# Nanobody design against a Fusarium CFEM domain protein

Target, an extracellular membrane CFEM domain-containing protein from the Fusarium oxysporum species complex (possibly one domain of it): MQFLSLLVLLAPVASSCGDNTYRCKNPDKSTAEEQAVTTKICSSLGNGYCYCNHRAEWFCDTFGEDINKFKRSCEDQGENWYWVDC

Starting nanobody (VHH, 112 residues): EVQLVESGGGLVQAGGSLRLSCVASGIGANVDFLAWYRQPPGNERDWVATILLGIIVYADSVKGRFTVSRDNAKNTLYLQMNSLEPEDTATYYCWDPMRNIWGQGTLVTVSS

Folding the sequences together gives this model.
Amino acid sequence: MQFLSLLVLLAPVASSCGDNTYRCKNPDKSTAEEQAVTTKICSSLGNGYCYCNHRAEWFCDTFGEDINKFKRSCEDQGENWYWVDC
Amino acid sequence: EVQLVESGGGLVQAGGSLRLSCVASGIGANVDFLAWYRQPPGNERDWVATILLGIIVYADSVKGRFTVSRDNAKNTLYLQMNSLEPEDTATYYCWDPMRNIWGQGTLVTVSS
């Protein structure tokens, strides 16, 4: 069993979500469909990702003008599409 | 310590096809969450496609022409490019969004 100081530094982990992290949601769609929409918008903006632990879902890490671009893009997907923050 | 290495680029005539590879290596490397980007000569980097845990999304400009696939046993992500156009000329990069690690790129040149 290796000591804590070595294993923590060598194990890569996904970043936790901070401020201005968002995901597209739709109560009529599956989690997979929501993820596809979120991933397409986030990737098209060139933004990074984070894992939202309390929602157990992947979020887009936004900043600057991309904050409102992401939110509007979620809503523009059609009826019942919205966004949530982590 | 994850590294990404792209290959498969080259010169091809318009209407042709190429398959690019991105090999992930190092401790913890996998191909579950990767993206393809491209940088045309003298232009900004453009998003091409992303895979996240089996969900694949494409930029509108390549949808229907490009296909992402993977071979988990080889830790390799593929980009199959069909019906190539001169506008597809670029250096193609593989990106790990979780680690913010880029490959060195592979050049694709599409001649008319």
């Amino acid at each position: 069993m290796q000591f804590l100081s070595l294993l923590v530094l060598l194990a890569p982990v996904a970043s936790s979500c901070g401020d201005n992290t968002y995901r597209c949601k739709n109560p009529d769609k599956s989690t997979a469909e929501e993820q596809a929409v979120t991933t397409k918008i986030c990737s098209s903006l060139g933004n990074g990702y984070c894992y939202c632990n309390h929602r157990a879902e992947w979020f887009c890490d936004t900043f600057g003008e991309d904050i409102n671009k992401f939110k509007r893009s979620c809503e523009d997907q059609g009826e019942n599409w919205y966004w949530v923050d982590c | 310590e994850v590294q990404l290495v792209e290959s498969g680029g080259g010169l091809v005539q318009a209407g042709g096809s190429l398959r690019l590879s991105c090999v992930a290596s190092g401790i913890g490397a996998n191909v579950d969450f990767l993206a393809w980007y491209r940088q045309p000569p003298g232009n900004e980097r453009d998003w091409v496609a992303t895979i996240l845990l089996g969900i694949i999304v494409y930029a509108d400009s390549v949808k229907g022409r490009f296909t992402v696939s993977r071979d988990n046993a080889k830790n390799t992500l593929y980009l199959q490019m069909n019906s190539l156009e001169p506008e597809d000329t670029a250096t193609y990069y593989c990106w790990d969004p979780m680690r913010n690690i880029w490959g060195q790129g592979t050049l694709v040149t599409v001649s008319s």

Residues are numbered sequentially along each chain, without an antibody scheme. The site comprised a helical face of the target (Ala32, Gln35, Ala36, Thr39, Lys40, Ser43, Ser44), an adjoining loop, and strand residues Tyr49 and Trp58. The nanobody's CDR2 and framework covered the helical face, while CDR1 and CDR3 met the two aromatic residues.

All structures were computed, and effects on binding were inferred from those models rather than measured. Each variant was built on, and compared with, the best design so far, called the reference.

## 1. Phe33→Ser and Leu52→Ile

Phe33 in CDR1 lay against target Tyr49 and Trp58, and Leu52 in CDR2 against target Gln35 and Trp58. The pair was predicted to diminish binding. Ile52 added target Thr39 and Tyr49, but Ser33 made no lasting contact. Losing the aromatic ring may have outweighed that gain.

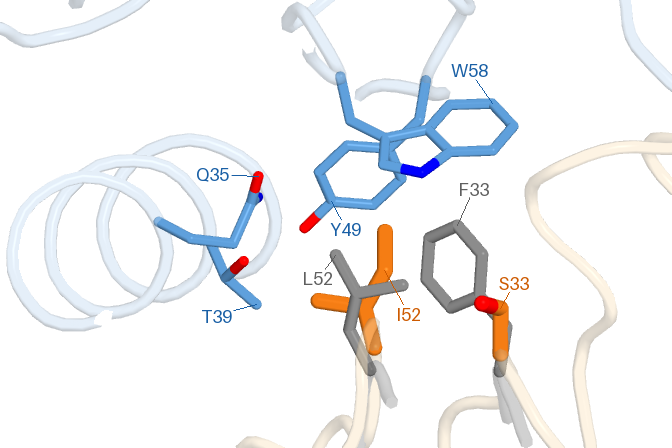
Leu52→Ile and Phe33→Ser near target Gln35, Thr39, Tyr49 and Trp58, with old side chains gray, new ones orange and target residues blue. Here and below, any dashes link polar atoms that lie close in one sampled model; only those that persist from model to model count as bonds in the text.

## 2. Leu52→Val and Tyr58→Ile

Leu52 bridged target Gln35 and Trp58, while the nanobody's Tyr58, also in CDR2, only grazed target Lys40. These substitutions were expected to reduce affinity. The complex could not be modelled reliably. Valine may have been too short for the gap, though either change could have been responsible.

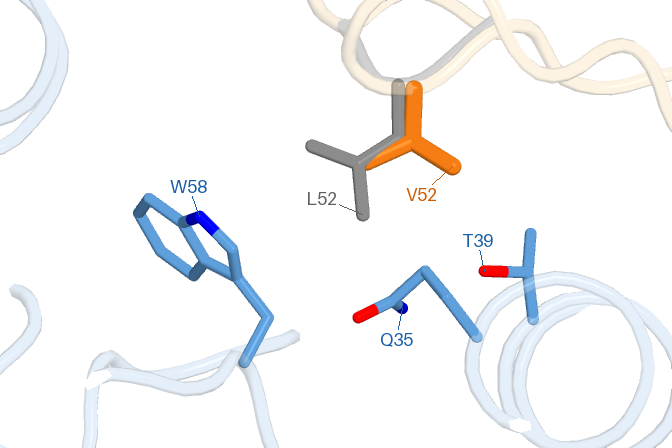
Leu52→Val with target Gln35, Thr39 and Trp58.

## 3. Thr50→Ala and Val57→Thr

In CDR2, Thr50 touched target Thr39 and hydrogen-bonded to target Ser43, and Val57 nestled among target Ala36, Thr39 and Lys40. Binding was predicted to diminish sharply, and no dependable pose emerged. Alanine cannot make that hydrogen bond, and threonine puts a hydroxyl where a methyl had been, so both plausibly hurt.

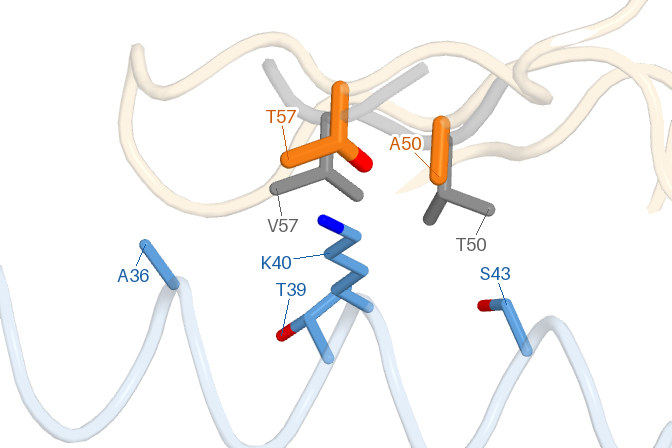
Val57→Thr and Thr50→Ala with target Ala36, Thr39, Lys40 and Ser43.

## 4. Thr50→Leu and Met98→Ile

Thr50 supplied the hydrogen bond to target Ser43, and Met98 in CDR3 rested on target Trp58. This variant was expected to reduce affinity greatly. Its placement was uncertain. Leucine removed the hydroxyl and added bulk beside the helix, a possible cause that this pair could not isolate.

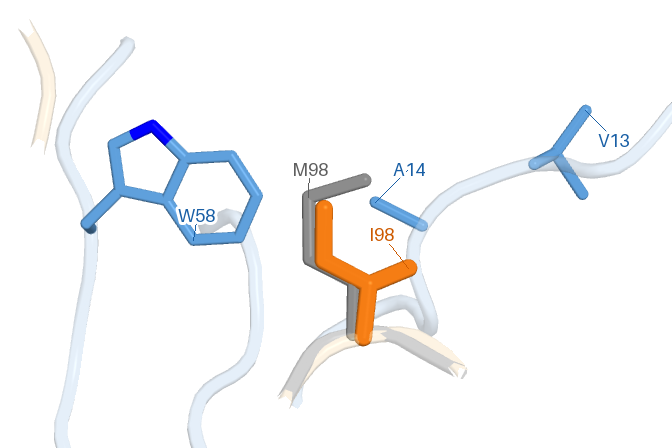
Met98→Ile, laid onto the earlier pose, with target Val13, Ala14 and Trp58.

## 5. Val57→Leu and Tyr58→Arg

Val57 sat against target Ala36, Thr39 and Lys40, and the nanobody's Tyr58 brushed that same lysine. The changes were predicted to diminish binding severely, leaving no trustworthy pose. Leucine might have crowded the helix, and arginine might have repelled target Lys40.

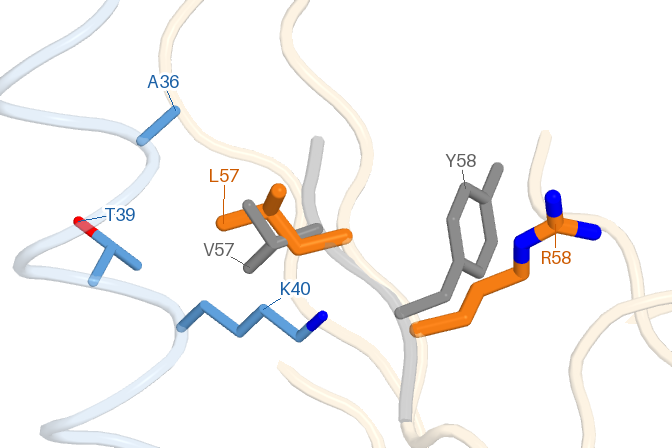
Val57→Leu and Tyr58→Arg with target Ala36, Thr39 and Lys40.

## 6. Phe33→Tyr and Thr50→Lys

Phe33 contacted target Tyr49 and Trp58, while Thr50 met target Thr39 and Ser43. Together, the substitutions were expected to reduce affinity steeply. No reliable complex resulted. A long, charged lysine in threonine's small space seemed the likelier cause, although tyrosine's added hydroxyl could also have interfered.

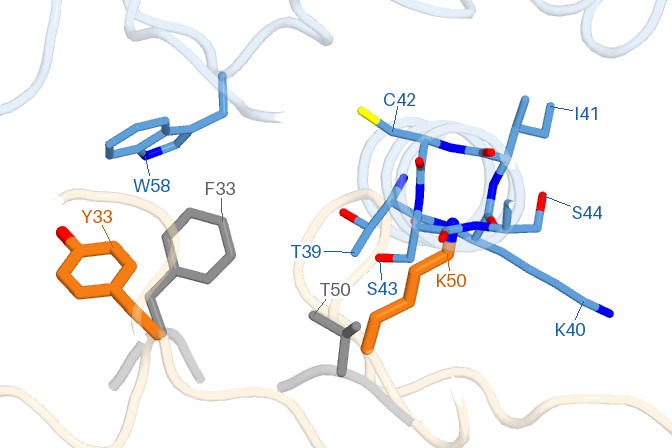
Phe33→Tyr and Thr50→Lys, laid onto the earlier pose, with target residues Thr39 through Ser44 and Trp58.

## 7. Leu52→Ile and Leu53→Gly

Leu52 touched target Gln35 and Trp58, and its CDR2 neighbour Leu53 only skimmed that tryptophan. This pair was predicted to boost binding and became the reference. Ile52 kept both contacts and added target Thr39, while Gly53 made no persistent contact. Isoleucine's branching may have fitted the helix better, or glycine may have relaxed the loop. Its presence here also pointed toward Ser33 as the liability in variant 1.

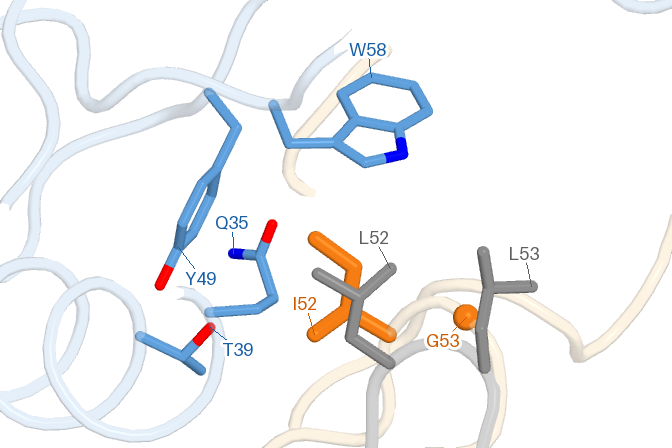
Leu52→Ile and Leu53→Gly with target Gln35, Thr39, Tyr49 and Trp58.

## 8. Tyr58→Glu and Pro97→Asp

The nanobody's Tyr58 now had no regular partner, and Pro97 in CDR3 leaned on target Tyr49. The variant was expected to reduce affinity substantially. Glu58 found no partner either. Asp97 touched target Gly48 and Tyr49 and hydrogen-bonded to the latter's backbone, but Phe33 lost target Tyr49 and Ile52 lost target Gln35. Partly burying a charge may have cost more than the hydrogen bond returned.

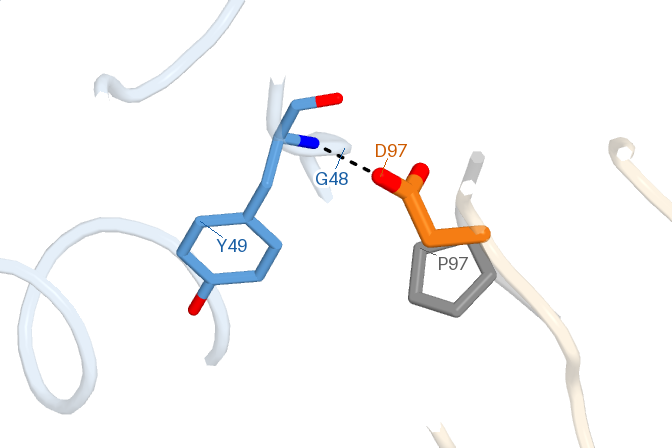
Pro97→Asp with target Gly48 and Tyr49, the old binder laid onto the new pose.

## 9. Val57→Leu

Val57 fitted among target Ala36, Thr39 and Lys40. On its own, this substitution was predicted to diminish binding drastically. The nanobody could no longer be placed with confidence. Leucine is also hydrophobic, so its extra length and different branching probably did not suit this close approach to the helix.

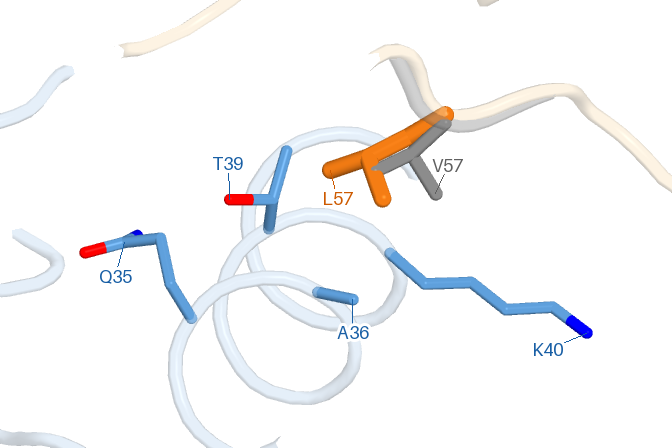
Val57→Leu, laid onto the earlier pose, with target Gln35, Ala36, Thr39 and Lys40.

## 10. Phe33→Met and Ile52→Lys

Phe33 met target Tyr49 and Trp58, and Ile52 met target Gln35, Thr39 and Trp58. Replacing both was expected to reduce affinity by a wide margin. The pose was unresolved. Two flexible chains, one charged, probably made a poor substitute for the firm nonpolar surface around target Trp58.

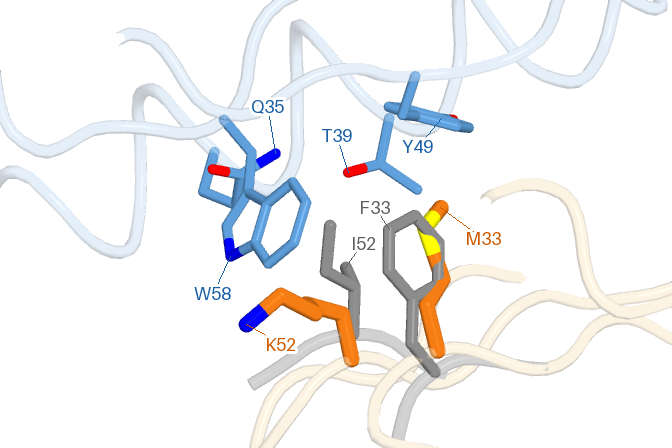
Ile52→Lys and Phe33→Met, laid onto the earlier pose, with target Gln35, Thr39, Tyr49 and Trp58.

## 11. Ile56→Val and Pro97→Phe

Ile56 in CDR2 had no consistent target contact, while Pro97 touched target Tyr49. The combination was expected to enhance affinity and became the reference. Val56 remained out of contact, and Phe97 lay against target Tyr49. Phe33 gave up that tyrosine, and Ile52 lost target Gln35. A broader aromatic surface at 97 may have helped, though Val56 was not tested separately.

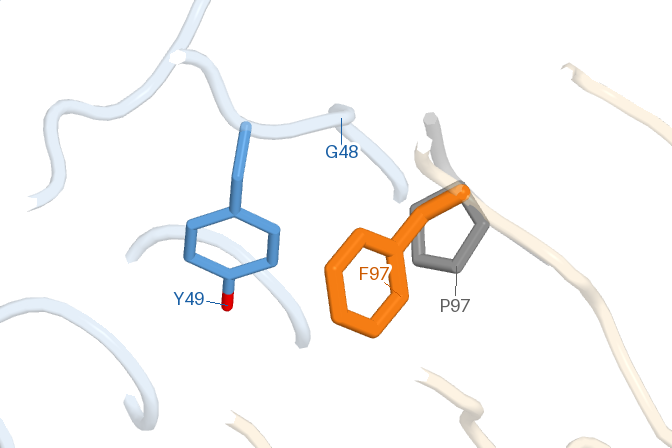
Pro97→Phe with target Gly48 and Tyr49, the old binder laid onto the new pose.

## 12. Met98→Ile

In this reference, Met98 reached target Ala14 and Trp58. The single substitution was predicted to boost binding, and it was carried forward. Ile98 touched only target Trp58, so added contacts did not explain the gain. A compact, less flexible side chain may have settled against the ring more readily. The result also cast suspicion on Leu50 in variant 4.

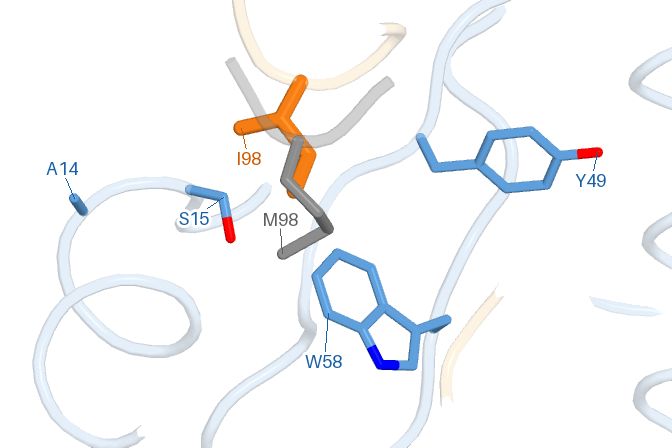
Met98→Ile with target Ala14, Ser15, Tyr49 and Trp58.

## 13. Phe33→Ile and Ile52→Glu

Phe33 rested on target Trp58, and Ile52 now lay among target Thr39, Tyr49 and Trp58. Affinity was expected to be much reduced, and the modelling gave no credible arrangement. As in variant 10, a ring was removed and a charge entered a largely nonpolar patch, and either could have disrupted it.

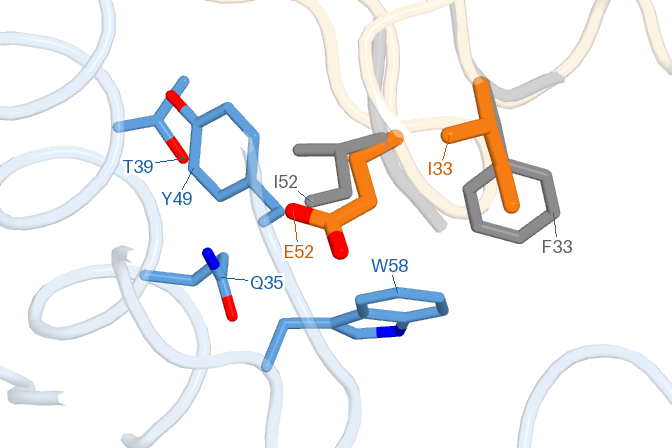
Ile52→Glu and Phe33→Ile, laid onto the earlier pose, with target Gln35, Thr39, Tyr49 and Trp58.

## 14. Phe97→Leu and Ile98→Val

Phe97 covered target Tyr49, and Ile98 adjoined target Trp58. These substitutions were predicted to diminish binding. Both new residues kept the same partners, and Ile55 gained target Ala36, but the nanobody's Tyr37 and Trp95 lost target Gly46. The smaller side chains may have filled the interface less well and loosened its loop edge.

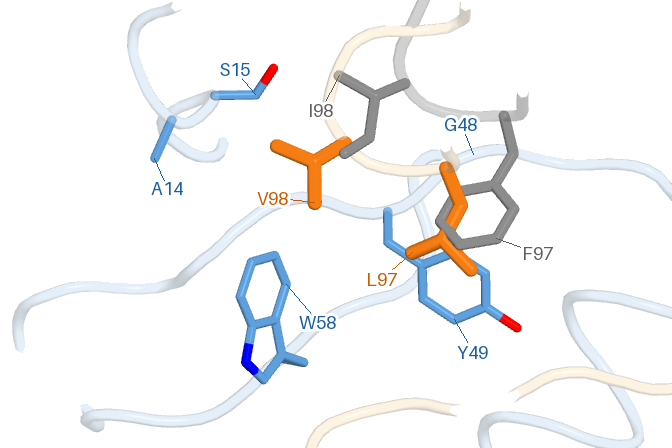
Ile98→Val and Phe97→Leu with target Ala14, Ser15, Gly48, Tyr49 and Trp58.

## 15. Ile98→Phe

Ile98 had target Trp58 as its only partner. Phenylalanine here was expected to reduce affinity. It retained that contact and also reached target Ala14 and Tyr49. As with methionine, longer reach brought no advantage over isoleucine, suggesting that shape mattered more than the number of neighbours.

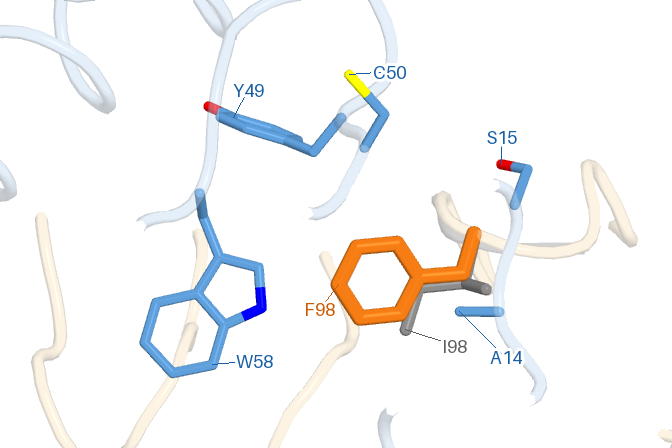
Ile98→Phe with target Ala14, Ser15, Tyr49, Cys50 and Trp58.

## 16. Ile27→Leu and Phe97→Tyr

Ile27 in CDR1 made no sustained target contact, and Phe97 lay on target Tyr49. Predicted binding was essentially unchanged, so the reference stayed. Leu27 remained unengaged, Tyr97 kept its partner, and Ile55 lost target Ala32. Either aromatic ring appeared acceptable at 97.

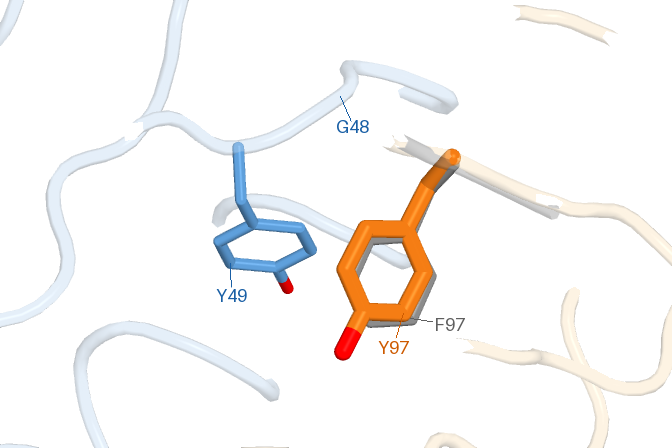
Phe97→Tyr with target Gly48 and Tyr49.

## 17. Ile27→Leu and Ile52→Trp

Ile27 lacked a stable partner, whereas Ile52 touched target Thr39, Tyr49 and Trp58. The variant was predicted to diminish binding strongly. Leu27 stayed unengaged, Trp52 exchanged target Thr39 for Gln35, and the pose shifted. Phe33, Ile55 and Trp95 lost target Trp58, Gln35 and Gly46, respectively. Since Leu27 had seemed harmless in variant 16, tryptophan's bulk probably displaced the nanobody.

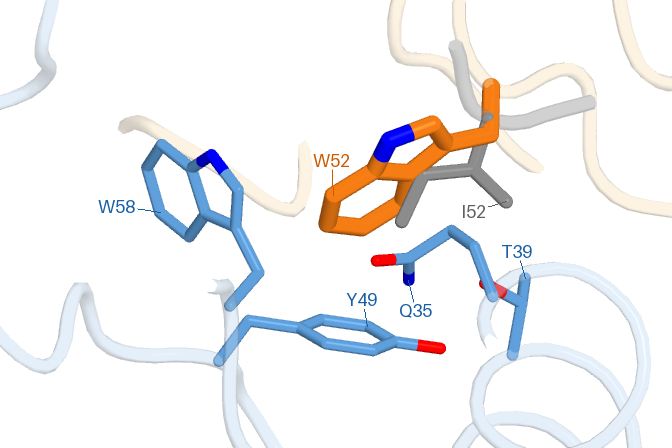
Ile52→Trp with target Gln35, Thr39, Tyr49 and Trp58.

## 18. Ile27→Thr and Gly28→Ala

Neither of these CDR1 residues regularly touched the target. Affinity was expected to remain about the same, and the reference was retained. The replacements formed no lasting contacts either, consistent with this stretch lying outside the interface.

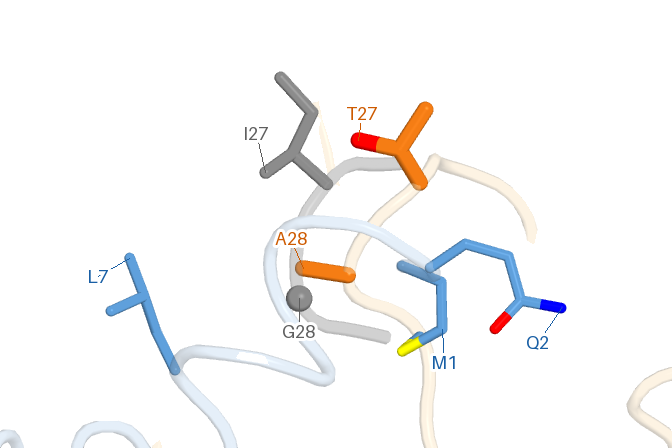
Ile27→Thr and Gly28→Ala with target Met1, Gln2 and Leu7.

## 19. Val57→Leu

Val57 still contacted target Ala36, Thr39 and Lys40. In this background too, leucine was expected to reduce affinity sharply. The pose again became unreliable, suggesting that the gains in CDR3 could not offset a poor fit against the helix.

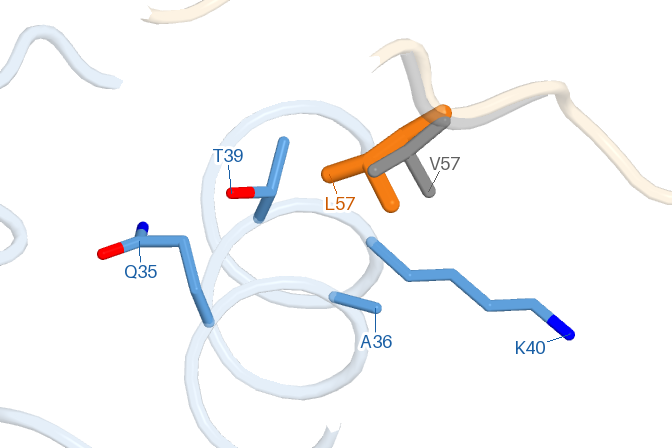
Val57→Leu, laid onto the earlier pose, with target Gln35, Ala36, Thr39 and Lys40.

## The final design and what the target favors

Variant 12 was the best overall: EVQLVESGGGLVQAGGSLRLSCVASGIGANVDFLAWYRQPPGNERDWVATIIGGIVVYADSVKGRFTVSRDNAKNTLYLQMNSLEPEDTATYYCWDFIRNIWGQGTLVTVSS

It carried Leu52→Ile, Leu53→Gly, Ile56→Val, Pro97→Phe and Met98→Ile. It was predicted to bind far better than the start, with a confidently modelled interface.

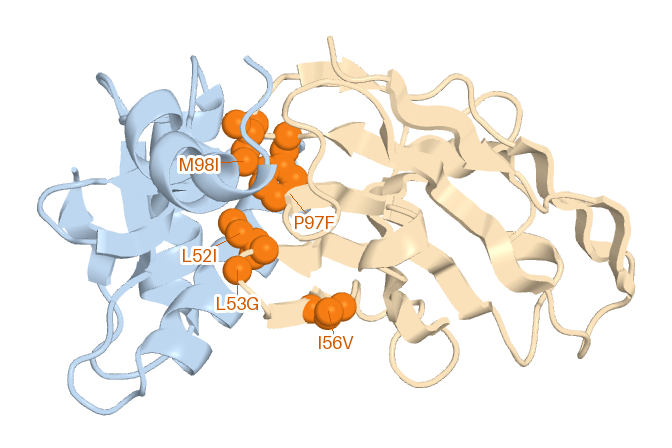
The whole final complex, with the target pale blue, the binder pale orange and side chains that differ from the start as orange spheres.

Several contacts came from residues that were never varied. Nanobody Trp47 lay across target Lys40, Ser43 and Ser44, Tyr37 hydrogen-bonded to the backbone of target Ser43, and Asp60 formed a salt bridge with target Lys40. Ile55 met target Ala32 and Gln35, and Trp95 covered the target loop from Gly46 to Gly48. Nanobody Lys63 sat near target Lys40, a possible repulsion left untested.

Against the target helix, the predictions favored small, branched side chains: Val57, and Thr50 with its hydrogen bond to target Ser43. Around target Tyr49 and Trp58, they favored well-fitted nonpolar residues: Phe33, Ile52, Phe or Tyr at 97, and Ile98. Support for Phe33 and Thr50 came only from paired substitutions, while nanobody positions 27 and 28 appeared tolerant.

The predictions argued most directly against leucine at 57 and phenylalanine at 98. With less certainty about the individual cause, they also disfavored tryptophan at 52, charges at 50, 52 or 97, and shrinking 97 and 98 together.